Side-chain changes in a minibinder against an HTH merR-type domain-containing protein

Target, an HTH merR-type domain-containing protein (possibly one domain of it): MTVMQTTPTDTAGTAPADICSAPPRRHPRPDGQDRYTISEVVAFTGLTAHTLRWYERIGLMPHVDRSHTGQRRYSNRDLDWLDFVTKLRLTGMPVADMVRYAELVREGESTYGERRELLESTRQDVLNRIAELRDTLAVLDRKISFYAMEGATR

Starting minibinder: YAEELRRALEEGDLEELMDVAWAVYKRYKDSNPELAKEASKLMNFALDVFESGDFGFNIEELRRMVEVVVELLSQ

All structures and binding effects described here were predicted by computation, and none is an experimental finding.

1. The E15S and F57G changes together seemed to help predicted binding relative to the starting design. On binder helix 2, Glu15 had formed a salt bridge with target Arg57, whereas the shorter Ser15 lay against target His50 and hydrogen-bonded to it. Binder position 57, on helix 4, had no lasting target contact as either Phe or Gly. Neither change could be credited alone, and both were kept in the template, the best design so far.

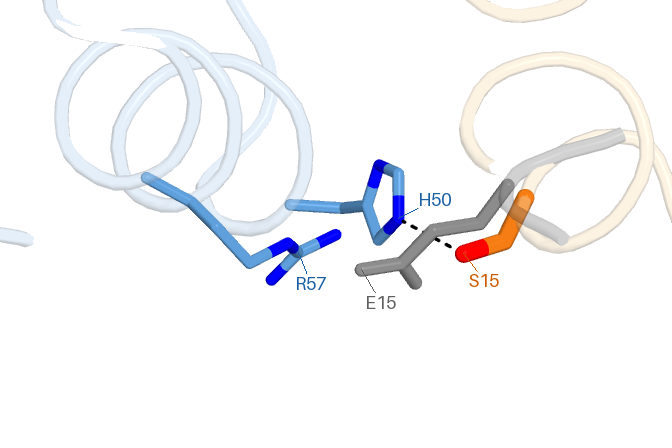
E15S near target His50 and Arg57, with the old side chain in gray, the new one in orange and target residues in blue. These views use one predicted model apiece and draw its polar contacts as dashes; the discussion ignores those that don't recur across predictions.

2. W22I was evaluated for its effect on binding, and the prediction was strongly unfavorable. Trp22, on binder helix 2, had covered a nonpolar patch of target Ile58, Ala96 and Val99. Ile22 met target Trp54 instead, and binder Ser15 and Met18 lost touch with target His50. Although isoleucine is hydrophobic, it was probably too small to span what the broad indole ring had covered. The template stayed as it was.

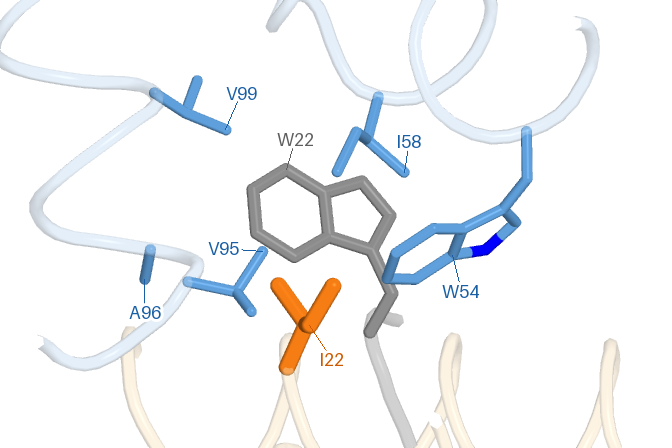
W22I with target Trp54, Ile58, Val95, Ala96 and Val99.

3. Next came E10A with W22L, which hurt predicted binding badly. Binder position 10, on helix 1, made no regular target contact before or after. Leu22 rested on target Val95 and Ala96 but reached neither Ile58 nor Val99, and a new salt bridge from binder Lys29 to target Asp97 did not rescue the design. Lost nonpolar coverage was the likelier cause, though this pairing could not establish it. Both changes were dropped.

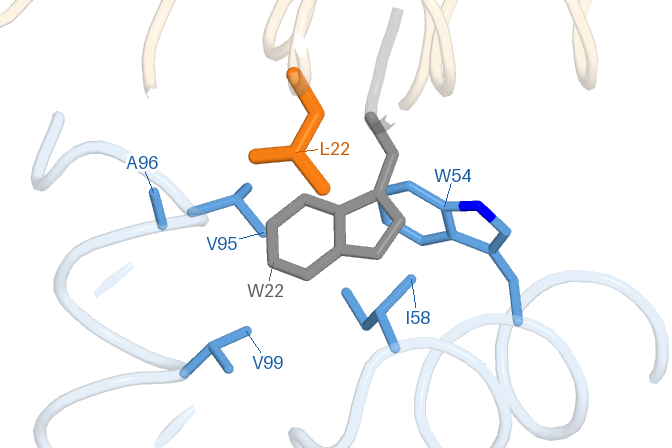
W22L with target Trp54, Ile58, Val95, Ala96 and Val99.

4. Grafting N44D onto the template improved its predicted grip on the target. Asn44, on binder helix 3, had hydrogen-bonded to the backbone of target Val95. Asp44 kept that bond, packed against Val95 and used its own backbone to hydrogen-bond to target Arg89. Binder Leu47 also gained contact with target Tyr55. Aspartate is nearly the same shape as asparagine, and its charge may have suited an exposed backbone NH with an arginine nearby. N44D joined E15S and F57G in the template.

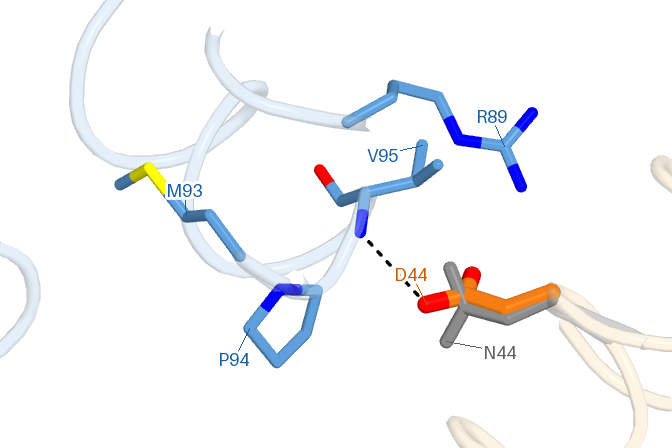
N44D with target Arg89, Met93, Pro94 and Val95.

5. The M43V change seemed to do little to predicted binding. Like Met43, the shorter Val43 on binder helix 3 sat against target Trp54 and Val95, suggesting that a compact hydrophobic group was enough here. Binder Asp44 traded its contacts with target Arg89 and its packing against Val95 for contact with Pro94, and binder Leu47 left target Tyr55. Those details of the previous candidate therefore looked dispensable. The template kept Met43.

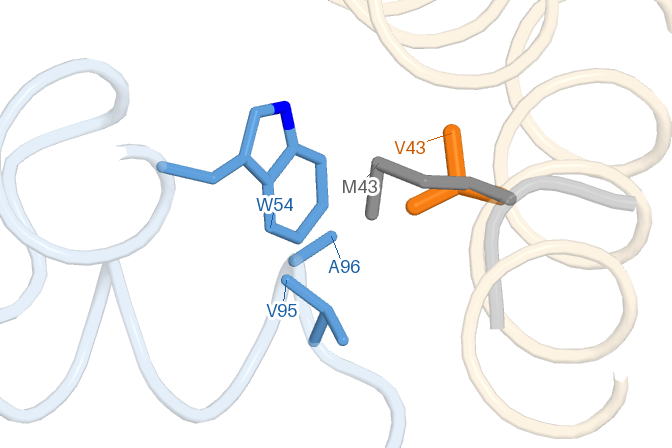
M43V with target Trp54, Val95 and Ala96.

6. M18F and Y25A were evaluated together, and the computed verdict was strongly unfavorable. Both lay on binder helix 2. Phe18 extended the contact Met18 had made with target Trp54 to Ile58 and Val95, while Ala25 gave up Tyr25's packing against target Ala96. Binder Asp19 also lost its hydrogen bond to target Trp54, and binder Trp22 left target Ile58. The rigid phenyl ring may have crowded its neighbors, or the tyrosine ring may have been missed. Neither change was kept.

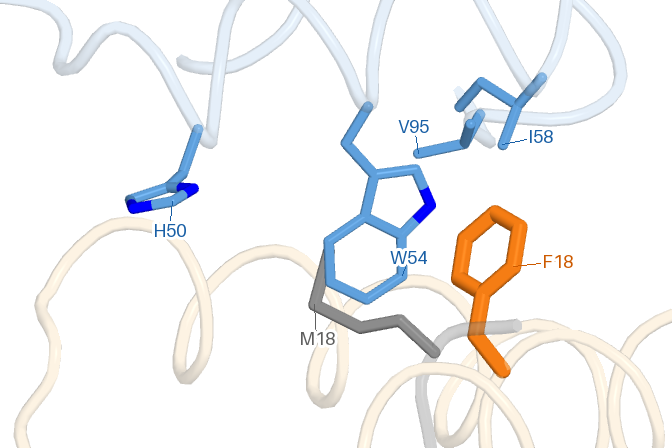
M18F with target His50, Trp54, Ile58 and Val95.

7. The next pair, S15E and K26F, hurt predicted binding. The restored Glu15 touched target His50 without serine's hydrogen bond, and its original salt bridge to target Arg57 did not return. Binder position 26, on helix 2, formed no persistent target contact as Lys or Phe. The loss could have come from the missing bond or from replacing a charged residue with an aromatic ring that found no partner on the target. The template was retained.

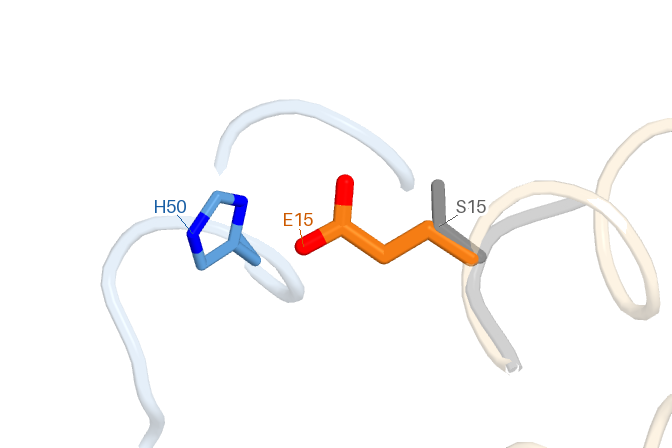
S15E beside target His50.

8. Grafting W22L alone onto the template greatly loosened its predicted grip. Leu22 held on to target Ile58 but lost Ala96 and Val99, and binder Leu47 slipped off target Thr51. With no accompanying change, this candidate showed that leucine was enough to cause a large drop. As with isoleucine, the smaller aliphatic side chain apparently could not bridge the whole patch, so Trp22 stayed.

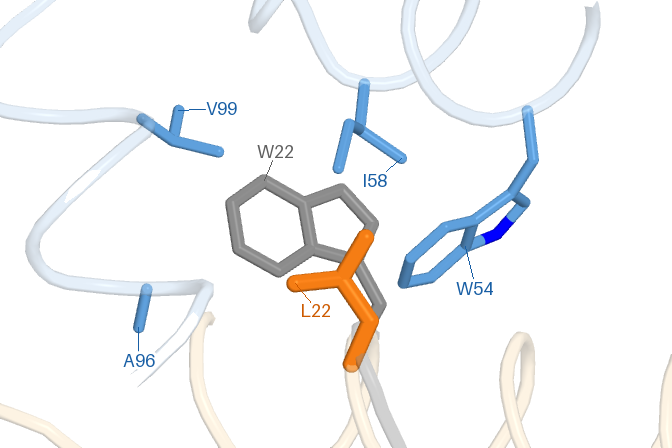
W22L with target Trp54, Ile58, Ala96 and Val99.

9. The S15E and M43V changes together seemed to leave predicted binding about where it was. Glu15 again touched target His50 without a hydrogen bond, and Val43 preserved the packing against target Trp54 and Val95. Since M43V had been neutral alone, serine's bond did not appear essential. This cast suspicion on K26F in candidate 7 and left open how much F57G had contributed in candidate 1. Neither change was adopted.

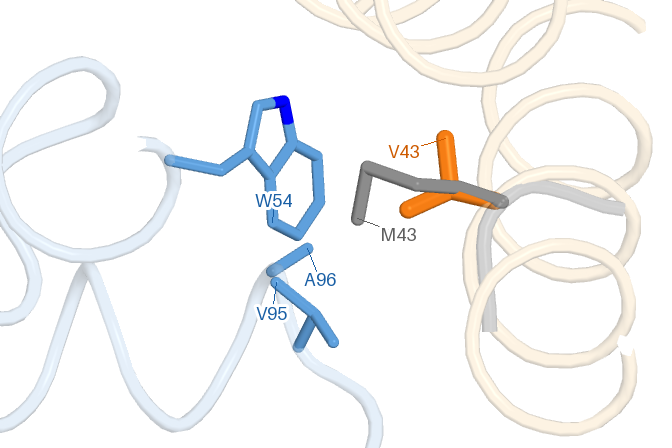
M43V, made alongside S15E, with target Trp54, Val95 and Ala96.

10. Y25M with D48E was evaluated next, and the call on predicted binding was strongly unfavorable. Met25 still lay against target Ala96, and Glu48, on binder helix 3, retained Asp48's salt bridge to target Arg89. Binder Asp44 lost its bond to Arg89 and binder Leu47 left target Tyr55, but both losses had been tolerated in candidate 5. The contacts thus did not explain the drop, and both changes were discarded.

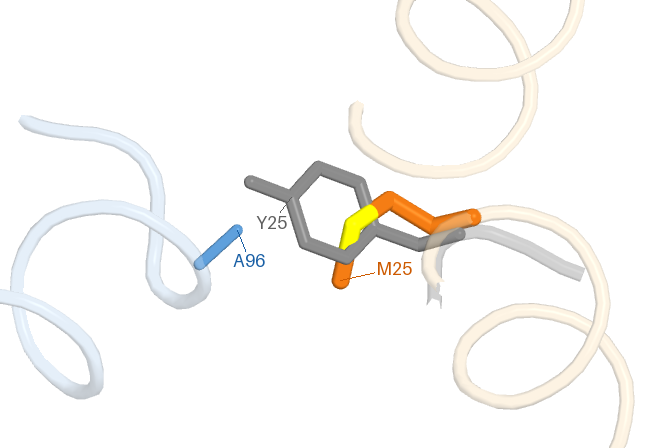
Y25M beside target Ala96.

11. Then came M43A with E51D, which hurt predicted binding. Ala43 only grazed target Trp54 and no longer met Val95. Glu51, on binder helix 3, had rested against target Leu47, Thr48 and Thr51, hydrogen-bonding to both threonines and to the Thr48 backbone. The shorter Asp51 kept only the bond to Thr51 and added a salt bridge to target Arg89. Either shortening could have been responsible, since each sacrificed contacts. The template was unchanged.

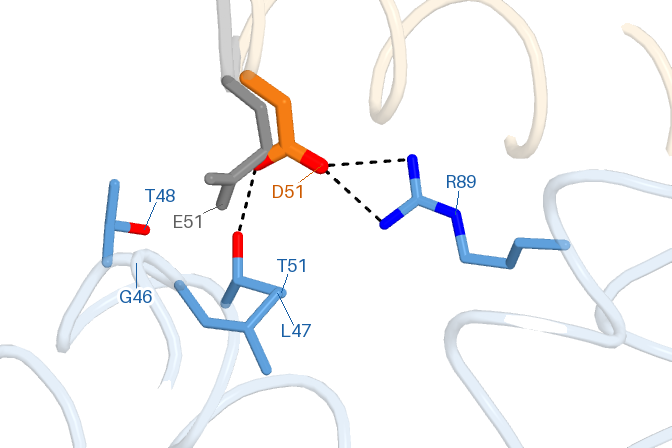
E51D with target Gly46, Leu47, Thr48, Thr51 and Arg89.

12. Grafting S40V and D48Y onto the template sharply loosened its modelled grip. On binder helix 3, Ser40 had only brushed target Pro94 and Ala96, while Val40 packed against Ala96. Uncharged Tyr48 lost the salt bridge to target Arg89 and found no stable replacement, and binder Leu47 withdrew from target Thr51 and Tyr55. Losing the charge pair was a plausible cause, although valine's role was not tested separately. The pair was set aside.

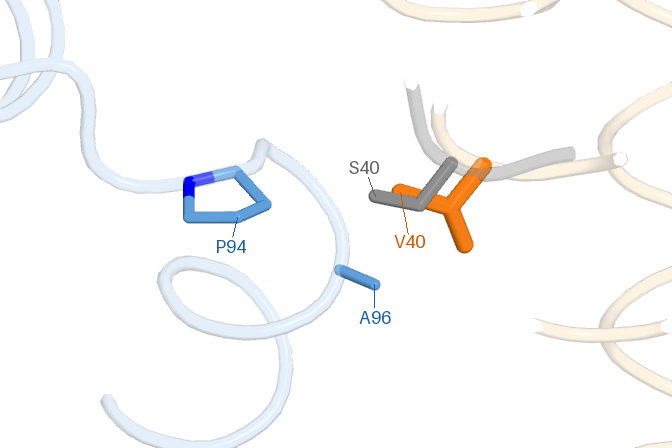
S40V with target Pro94 and Ala96.

13. The E60G change seemed to make no real difference to predicted binding. Position 60, on binder helix 4, had no sustained target contact with either residue, which probably explained the indifference. Glycine generally destabilizes helices, so a neutral binding prediction need not mean that the fold was unaffected. The template kept Glu60.

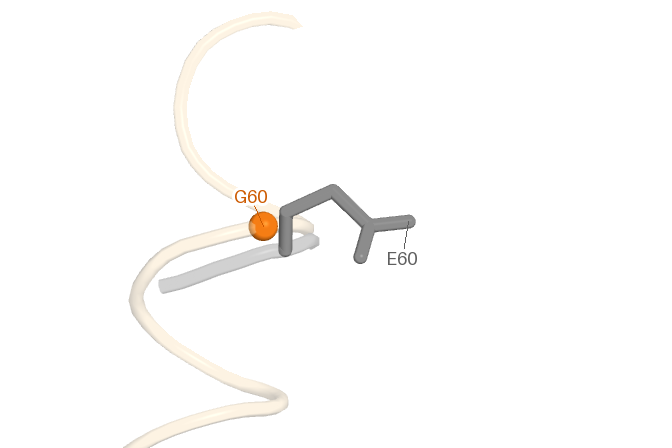
E60G, with no target residue close enough to be drawn.

14. D19W and M43N were evaluated together, and the prediction was strongly unfavorable. Asp19, on binder helix 2, had hydrogen-bonded to target Trp54 and formed a salt bridge with target Arg57. Trp19 merely leaned on those residues. Polar Asn43 made only glancing contact with target Trp54 and Val95, and the binder shifted on the target. Both changes plausibly mismatched their surroundings, one removing a charge partner and the other a nonpolar contact. Neither was carried forward.

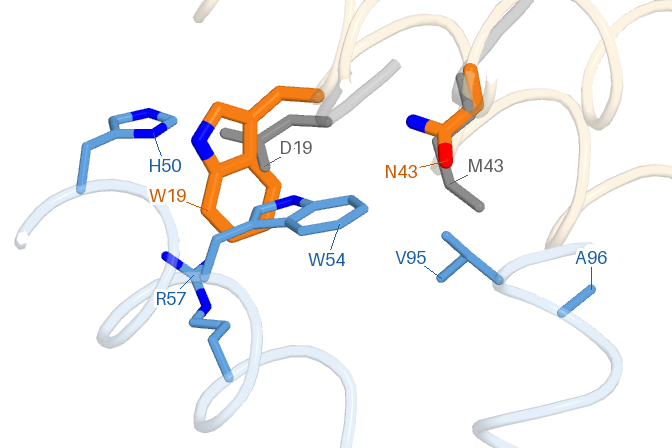
D19W and M43N with target His50, Trp54, Arg57, Val95 and Ala96.

15. Consider E51P, which hurt predicted binding. Pro51 scarcely reached target Thr48 and made none of the hydrogen bonds that Glu51 had formed with Thr48 and Thr51. Neighboring binder Phe50 also lost contact with target Thr48. The missing carboxylate probably mattered, and proline, which lacks a backbone NH, may also have disturbed helix 3. Glu51 remained in the template.

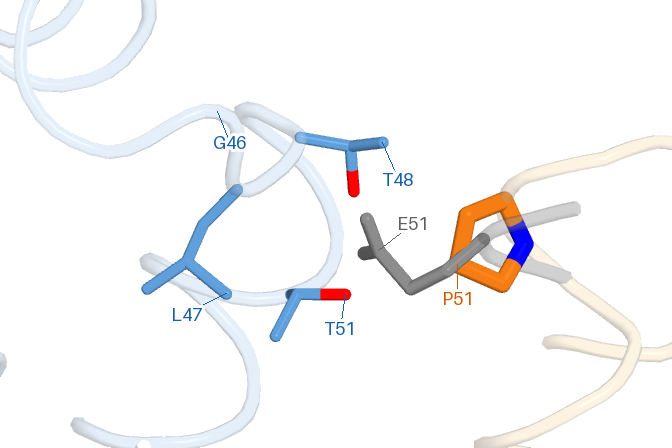
E51P with target Gly46, Leu47, Thr48 and Thr51.

16. Grafting D19E and W22Y onto the template greatly weakened its expected grip. Glu19 kept the salt bridge to target Arg57 but touched target Trp54 without hydrogen-bonding to it. Tyr22 packed against target Trp54 and Ile58 and bonded to the Ile58 backbone, yet left Ala96 and Val99. This resembled the incomplete coverage seen with isoleucine and leucine, although the longer acid at position 19 may have contributed. Both changes were dropped.

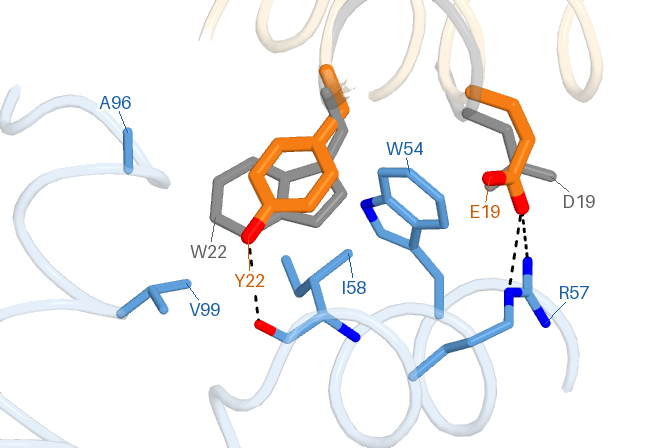
W22Y and D19E with target Trp54, Arg57, Ile58, Ala96 and Val99.

17. The V70A change seemed to have little effect on predicted binding. Neither Val70 nor Ala70, on binder helix 4, engaged the target consistently, so trimming this side chain presumably left the binding face intact. The template kept Val70.

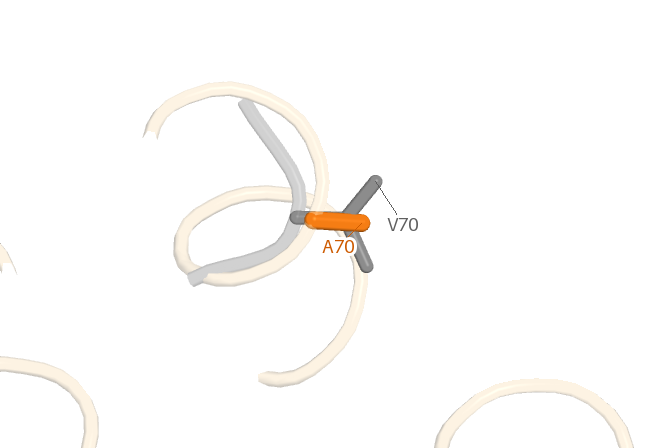
V70A, with no target residue near enough to be shown.

The best design overall was candidate 4, carrying E15S, F57G and N44D. It was predicted to bind far better than the starting design, and its interface was modelled with confidence.

Final design: YAEELRRALEEGDLSELMDVAWAVYKRYKDSNPELAKEASKLMDFALDVFESGDFGGNIEELRRMVEVVVELLSQ

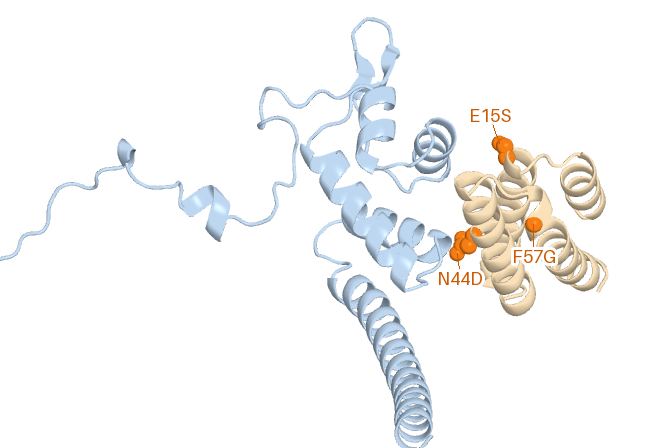
The whole final complex, with the target in pale blue, the binder in pale orange and side chains that differ from the start as orange spheres.

For this target, the predictions favored a binder whose helices 2 and 3 presented a hydrophobic center flanked by acidic side chains. The clearest preference was for binder Trp22 across target Ile58, Ala96 and Val99, since every candidate with a smaller residue there fared far worse. Binder Met18, Met43 and Leu47 gathered around target Trp54, while binder Tyr25 covered target Ala96 and binder Phe50 met target Thr48 and His50. Position 43 accepted methionine or valine, whereas candidates with alanine or asparagine did worse. Both candidates lacking Tyr25 fared far worse, though each carried another change.

Among the polar positions, the predictions favored binder Asp44 by the target Val95 backbone, the only improvement traced to a single change. They also favored keeping binder Asp19 at target Trp54 and Arg57, Asp48 at target Arg89, and Glu51 at target Thr48 and Thr51. Candidates that swapped aspartate and glutamate at positions 19, 48 or 51 lost ground, always alongside another change, so side-chain length may have mattered as well as charge. Binder Ser15 suited target His50 but appeared replaceable, and the changes at positions 60 and 70 offered nothing. The predictions argued against shrinking Trp22, placing proline at position 51, or trading the acids that faced the target's arginines for bulky aromatic rings.